Fitting a nanobody to a bacterial ferredoxin-type protein

A valine in one of the target's helices sits at the heart of this site, touched by the starting nanobody's framework and two of its binding loops, CDR1 and CDR3. The target is a 4Fe-4S ferredoxin-type domain-containing protein from Betaproteobacteria. All structures and binding outcomes here are computed, not measured.

Target sequence: MTKNTANIANAAACKQAPGVIVPIVNFKRCEGKADCVVVCPENVFEIRRIDAEDYQELGFFNKFKLRVHGMQVAYTPNADACMACGLCVKACPEKAITLARAA

Starting nanobody: EVQLVESGGRLVRTGGSLRLSCAASGRTFSIRKYGWFRQAPGKEREVVAAIIVSDDSTWHADFVKGRFTISRDNAKNTVYLQMNSLKPEDTAVYYCAAVLFDEGTRRVSFYWGQGTQVTVSS

The predicted pose of the binder on its target:
């Protein structure tokens, strides 16, 4: 059929200077699927084991969910490079990512 | 625009090996990152691996670590997925993907190909 049926045509304008708007990951929803890692042109995200402090703040069901998914979540070590394109929000299958003004 | 063409998928036995290739054409100079995804019937699509073009650093999903390796050939605009120790649960359509960033327009786009079928028999 058409050659672009497998294409995700997620084109987005990067609307902000680096670091003004940054992604926030909701660890209650994040399953470590890494769609954000792949789509982000500025390499904002890192998938790694959730820190003990972040894990302890989760309720019982969310702790259990993470154990099933291998304890992997997305962190944003390079949030200062984010230009607010929004691809990570669109691409996340668990809808775990929002954009917010940096503190 | 970019076109991505995957190849190399076939039927292999459990424990076997297979190397997938993905050839990129079009605006390849704008590609910042490549990735491999897979999707099995009735399951959600999964990210398998990614590679950053600027320094060839890689990421692999835990479910493939030690078994799959993403790599690329700098000169050929080609990305590879070496798959070893294949299991029946690796059966899926495998998709190559690319992230482009256009500095002039400050636009990001994401493309993937039509996929290549990998089937692992028990």
């Amino acid at each position: 059929m058409t050659k672009n049926t497998a294409n995700i045509a997620n084109a987005a304008a990067c609307k902000q200077a680096p670091g003004v708007i940054v992604p926030i990951v909701n660890f209650k929803r994040c399953e470590g699927k890494a769609d954000c890692v792949v789509v982000c042109p500025e390499n904002v995200f890192e998938i790694r084991r959730i820190d003990a402090e972040d894990y302890q703040e989760l309720g019982f069901f969310n702790k259990f969910k993470l154990r099933v998914h291998g304890m992997q979540v997305a962190y944003t070590p390079n949030a200062d490079a984010c230009m607010a394109c929004g691809l990570c929000v669109k691409a996340c299958p668990e809808k775990a990512i929002t954009l917010a003004r940096a503190a | 625009e970019v076109q991505l063409v995957e190849s190399g998928g076939r039927l292999v036995r459990t424990g076997g090996s297979l190397r997938l290739s993905c050839a990129a054409s079009g605006r390849t100079f704008s590609i910042r990152k490549y990735g491999w995804f897979r999707q099995a019937p009735g399951k959600e699509r999964e990210v398998v691996a990614a590679i950053i073009v600027s320094d060839d650093s890689t990421w692999h999903a835990d479910f493939v670590k030690g078994r799959f390796t993403i790599s690329r050939d700098n000169a050929k605009n080609t990305v590879y997925l070496q798959m070893n120790s294949l299991k029946p649960e690796d059966t899926a359509v495998y998709y190559c993907a690319a992230v482009l960033f256009d500095e002039g327009t400050r636009r990001v786009s994401f493309y993937w190909g039509q996929g290549t079928q990998v089937t692992v028999s028990s």

Residues are numbered sequentially along each chain, without an antibody scheme. Each mutant is made from the best nanobody so far, the incumbent, and compared with it.

Phe110Ile lowers predicted affinity relative to the starting design. In CDR3, Phe110 rests against target Val38 and Val39 while its backbone hydrogen-bonds to that of target Asn10. The mutant has no reliable modelled pose, so it is only an inference that the smaller side chain covers the valines less well in this setting.

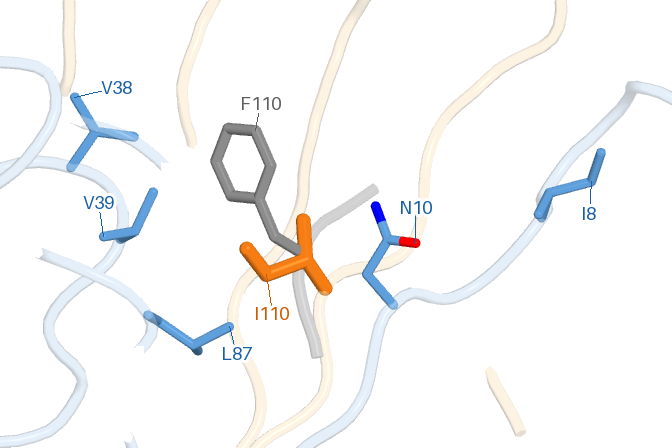
Phe110Ile, with the old side chain in gray, the new one in orange, and target Ile8, Asn10, Val38, Val39 and Leu87 in blue. In every panel, a dashed line is a polar contact in that particular model; a bond that most other predictions lack is treated as absent in the text.

With Arg106Gly, predicted association deteriorates sharply. Arg106 in CDR3 pairs its backbone with that of target Cys14, and its side chain hydrogen-bonds to the target backbone at Cys14 and Gln16. Glycine cannot make the side-chain bonds and probably loosens the loop, though the mutant cannot be placed with confidence.

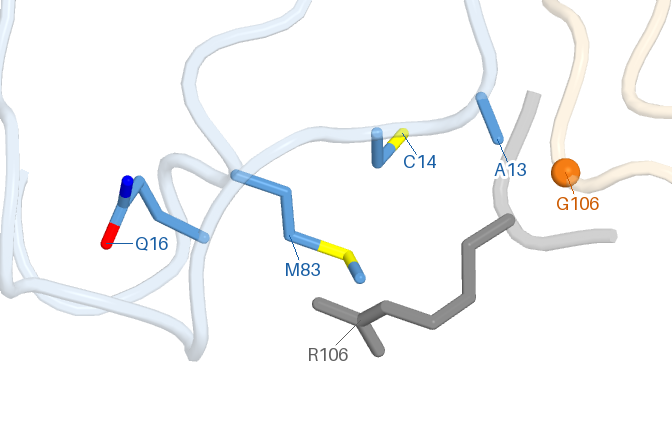
Arg106Gly beside target Ala13, Cys14, Gln16 and Met83.

The Arg32Ser mutant is predicted to bind worse than the incumbent. Arg32 in CDR1 forms a salt bridge with target Glu42, which a short, neutral serine cannot reproduce. No dependable pose emerges, but the missing charge pair is a likely cause.

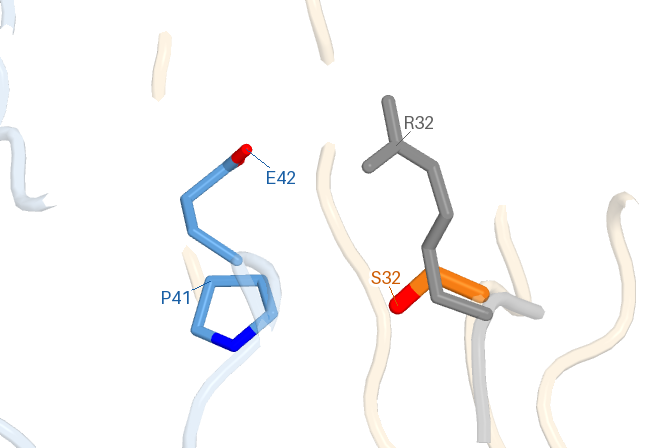
Arg32Ser beside target Pro41 and Glu42.

Lys33Asn brings a predicted affinity gain and becomes the incumbent. The CDR1 lysine hydrogen-bonds to target Asn43 and to the backbone of Val37 and Cys40, and leans on Val38. Asparagine gives up the Asn43 bond and the packing, but bonds to the target backbone at Val37, Val38 and Cys40. Its compact amide seems a better match for these main-chain groups. Nearby, target Pro41 gains contact with binder Arg32 and loses it with binder Val99.

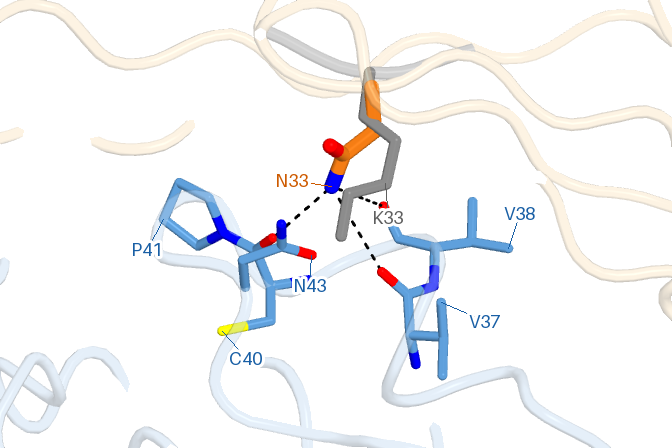
Lys33Asn among target Val37, Val38, Cys40, Pro41 and Asn43.

Ile52Val diminishes predicted affinity against this new incumbent. Ile52 in CDR2 only grazes target Asn43, and valine actually sits more firmly against it. However, binder Phe101 loses its contact with target Pro41, and that nonpolar loss may outweigh the local gain.

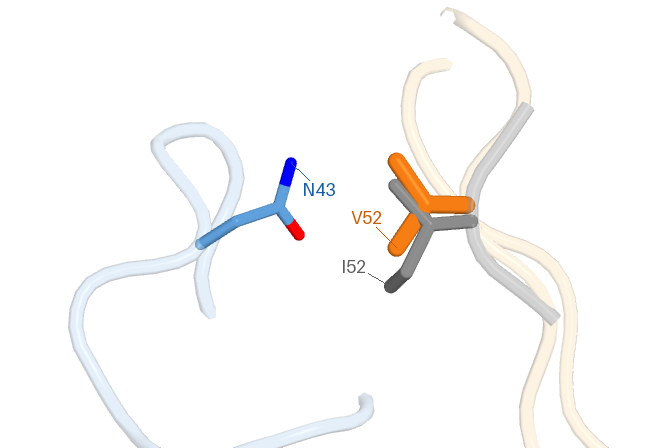
Ile52Val beside target Asn43.

With Phe110Ile, now alongside Asn33, modelled association falls steeply. The ring's packing on target Val38 and Val39 is again at stake, and there is no trustworthy pose to show what isoleucine offers in exchange.

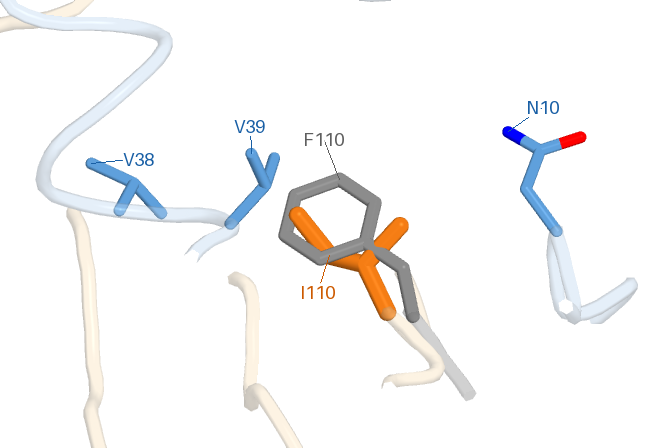
Phe110Ile laid onto the earlier design's pose, with target Asn10, Val38 and Val39.

The Phe110Thr mutant is expected to bind far worse than the incumbent. Threonine is small and partly polar, plausibly a poor substitute for a ring lying on two target valines. Its own contacts remain uncertain.

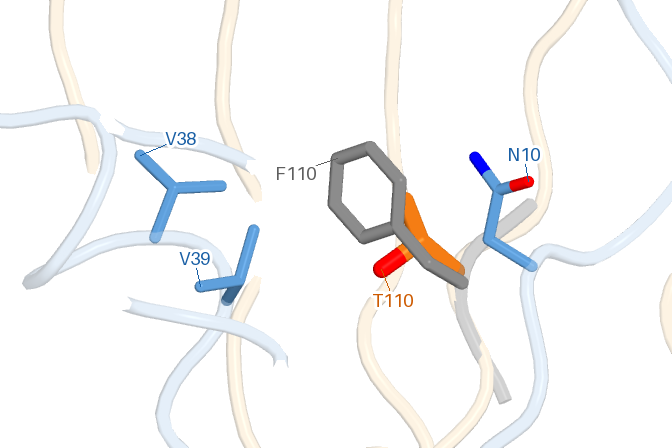
Phe110Thr laid onto the earlier design's pose, with target Asn10, Val38 and Val39.

Arg106Pro brings a large predicted loss. The incumbent's arginine pairs backbones with target Cys14 and reaches the backbone of Gln16 with its side chain. Proline has neither a backbone NH nor a side-chain donor, and the mutant finds no convincing pose. Together with the glycine result, this suggests that arginine's hydrogen bonds help anchor CDR3.

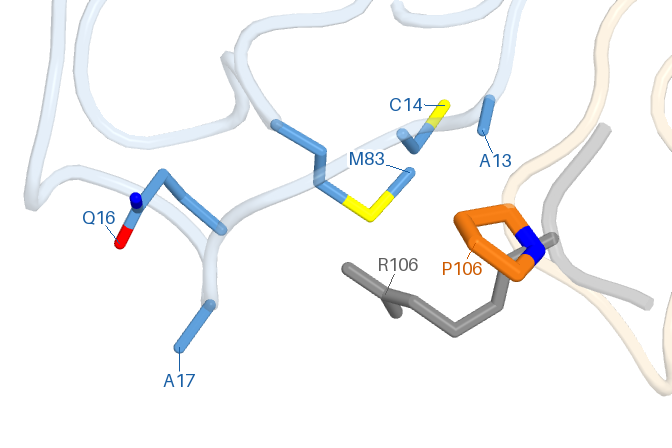
Arg106Pro laid onto the earlier design's pose, near target Cys14, Gln16 and Met83.

Ala50Ile greatly reduces predicted affinity. Ala50 in CDR2 just brushes target Val37 and Val38, which might look like room for a larger hydrophobic group. The mutant cannot be reliably positioned, but crowding is a reasonable guess: a light contact need not mean an empty pocket.

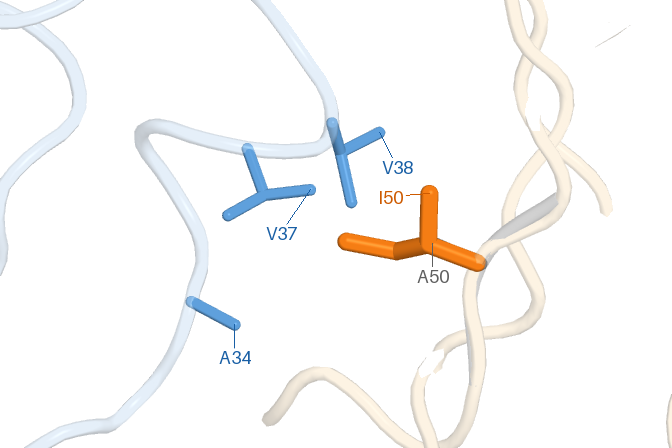
Ala50Ile laid onto the earlier design's pose, with target Ala34, Val37 and Val38.

With Tyr111Gly, computed association weakens. Tyr111 in CDR3 lies against target Ala9, whereas glycine only skims target Asn7 and Ile8. Binder Val99 regains target Pro41, but binder Phe101 loses target Cys14 and binder Val108 loses target Cys85. The tyrosine may therefore help hold the rest of the loop in place.

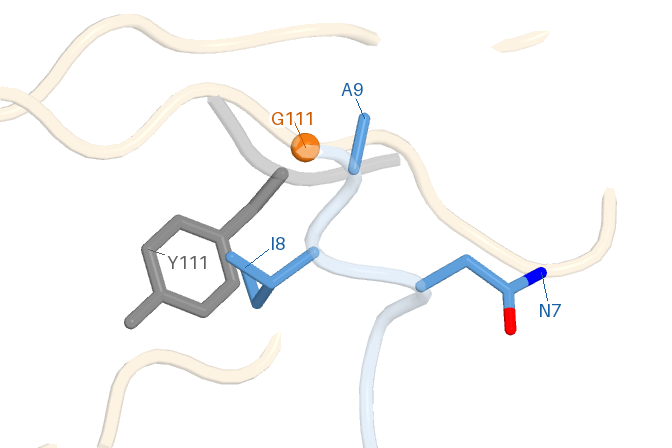
Tyr111Gly beside target Asn7, Ile8 and Ala9.

The Val99Phe mutant's predicted binding is far worse. Val99 in CDR3 nestles against target Val39, and a phenyl ring is probably too bulky for that space, although no firm pose is available to confirm a clash.

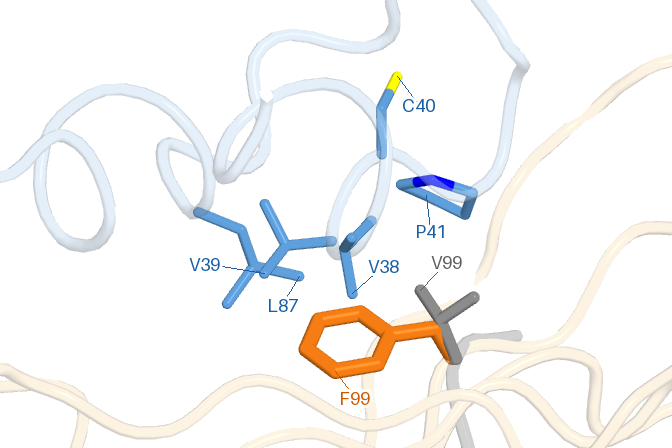
Val99Phe among target Val38, Val39, Cys40, Pro41 and Leu87.

Phe110Leu produces a large loss in predicted affinity. Leucine keeps the greasy character of the ring that covers target Val38 and Val39, yet yields no credible pose. Hydrophobicity alone appears insufficient here in this incumbent.

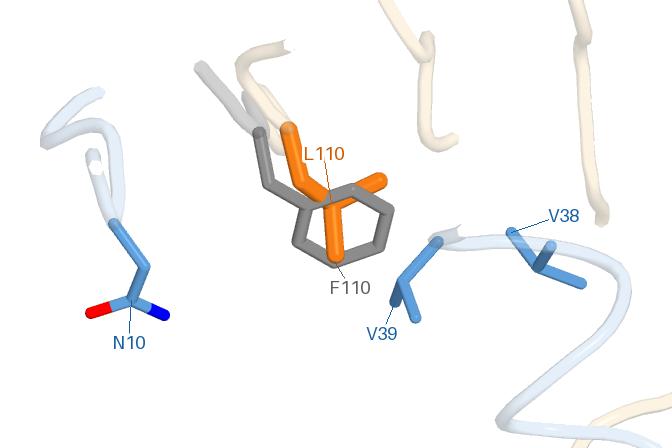
Phe110Leu laid onto the earlier design's pose, with target Asn10, Val38 and Val39.

Val108Ile leaves predicted affinity far below the incumbent's. Val108 in CDR3 pairs backbones with target Ala12 and tucks its side chain among target Pro41, Cys85 and Leu87. The mutant's placement is unresolved, but such a cost for one added carbon suggests that valine already fills the pocket.

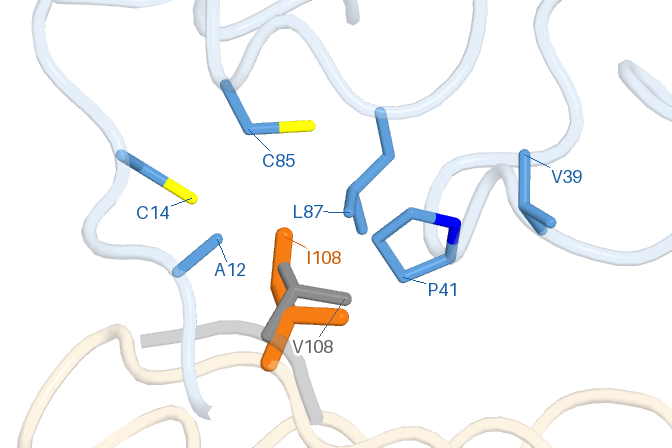
Val108Ile among target Ala12, Pro41, Cys85 and Leu87.

With Asp55Gly, predicted association improves, and the incumbent now carries both Asn33 and Gly55. Neither aspartate nor glycine at this CDR2 position keeps a consistent contact with the target, so contacts do not explain the gain. Added backbone freedom or the removal of a negative charge might contribute.

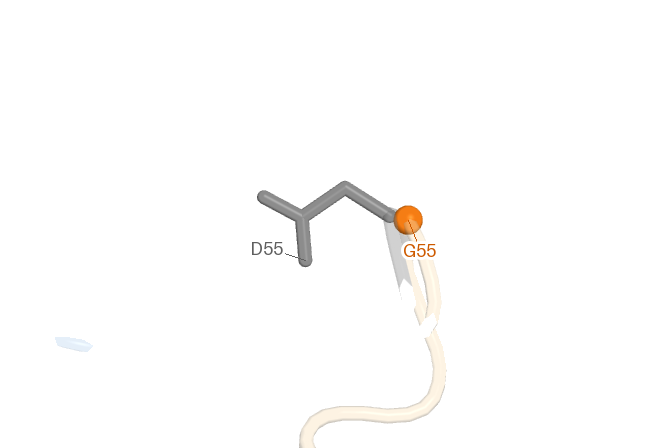
Asp55Gly, with no target residue close enough to be drawn.

The Arg107Lys mutant is predicted to bind about as well as the incumbent, and is not carried forward. Arg107 in CDR3 lightly touches target Ala11, Ala12 and Ala13, and lysine still brushes the latter two. Exchanging one long, positive side chain for another seems to matter little at so loose a contact.

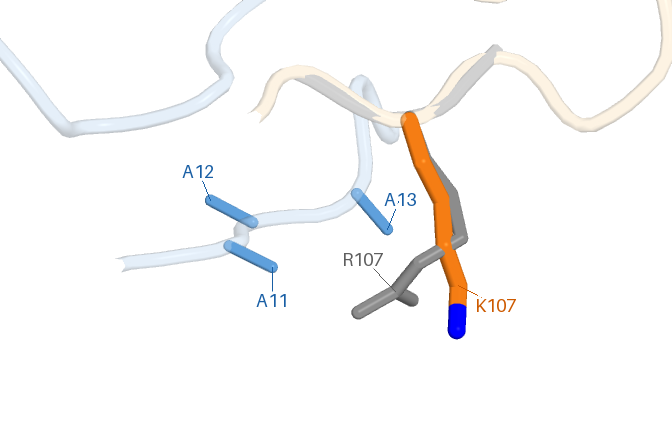
Arg107Lys beside target Ala11, Ala12 and Ala13.

Phe110Ile, this time alongside both Asn33 and Gly55, gives a predicted affinity gain and is kept. Isoleucine preserves the backbone bond to target Asn10 and the contact with Val39, and adds packing against target Asn10 and Leu87. It lets go of target Val38, which binder Val99 picks up, so the nonpolar patch may be better shared. The earlier Phe110Ile mutant with Asn33 differs from this one only at position 55, yet fares far worse than its parent. The contacts do not reveal why that position should reverse the result.

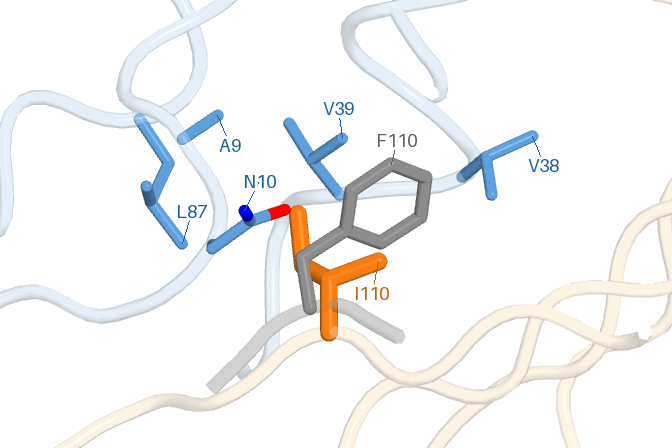
Phe110Ile among target Ala9, Asn10, Val38, Val39 and Leu87.

The best design overall is Lys33Asn + Asp55Gly + Phe110Ile. It is predicted to bind far better than the start, and its interface is modelled with confidence.

Its sequence: EVQLVESGGRLVRTGGSLRLSCAASGRTFSIRNYGWFRQAPGKEREVVAAIIVSGDSTWHADFVKGRFTISRDNAKNTVYLQMNSLKPEDTAVYYCAAVLFDEGTRRVSIYWGQGTQVTVSS

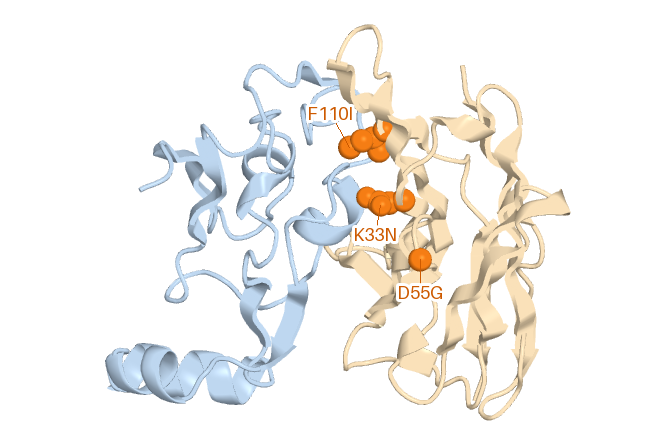
The whole final complex, with the target in pale blue, the binder in pale orange and the side chains that differ from the start as orange spheres.

The predictions favor a binder whose CDR3 runs along the target's main chain, with positions 106, 108 and 110 pairing with target Cys14, Ala12 and Asn10. They prefer arginine at 106 for its extra hydrogen bonds, compact valines at 99 and 108, and tyrosine over glycine at 111, while Phe101 covers target Cys14, Pro41 and Met83. Position 110 takes a hydrophobic side chain whose best shape depends on context: phenylalanine with Asp55, isoleucine once Gly55 is present.

In CDR1, they favor a positive residue at 32 facing target Glu42 and a short amide at 33 for the target backbone around Val38 and Cys40. Binder Phe37, Val47 and Trp59 supply nonpolar packing around the same helix, and CDR2 does best with Ala50, Ile52 and Gly55. The changes to avoid, on these predictions, are added bulk at 50, 99 or 108, glycine or proline at 106, and loss of the charge at 32. Threonine and leucine at 110 are also disfavored, though both are tested only with Asp55.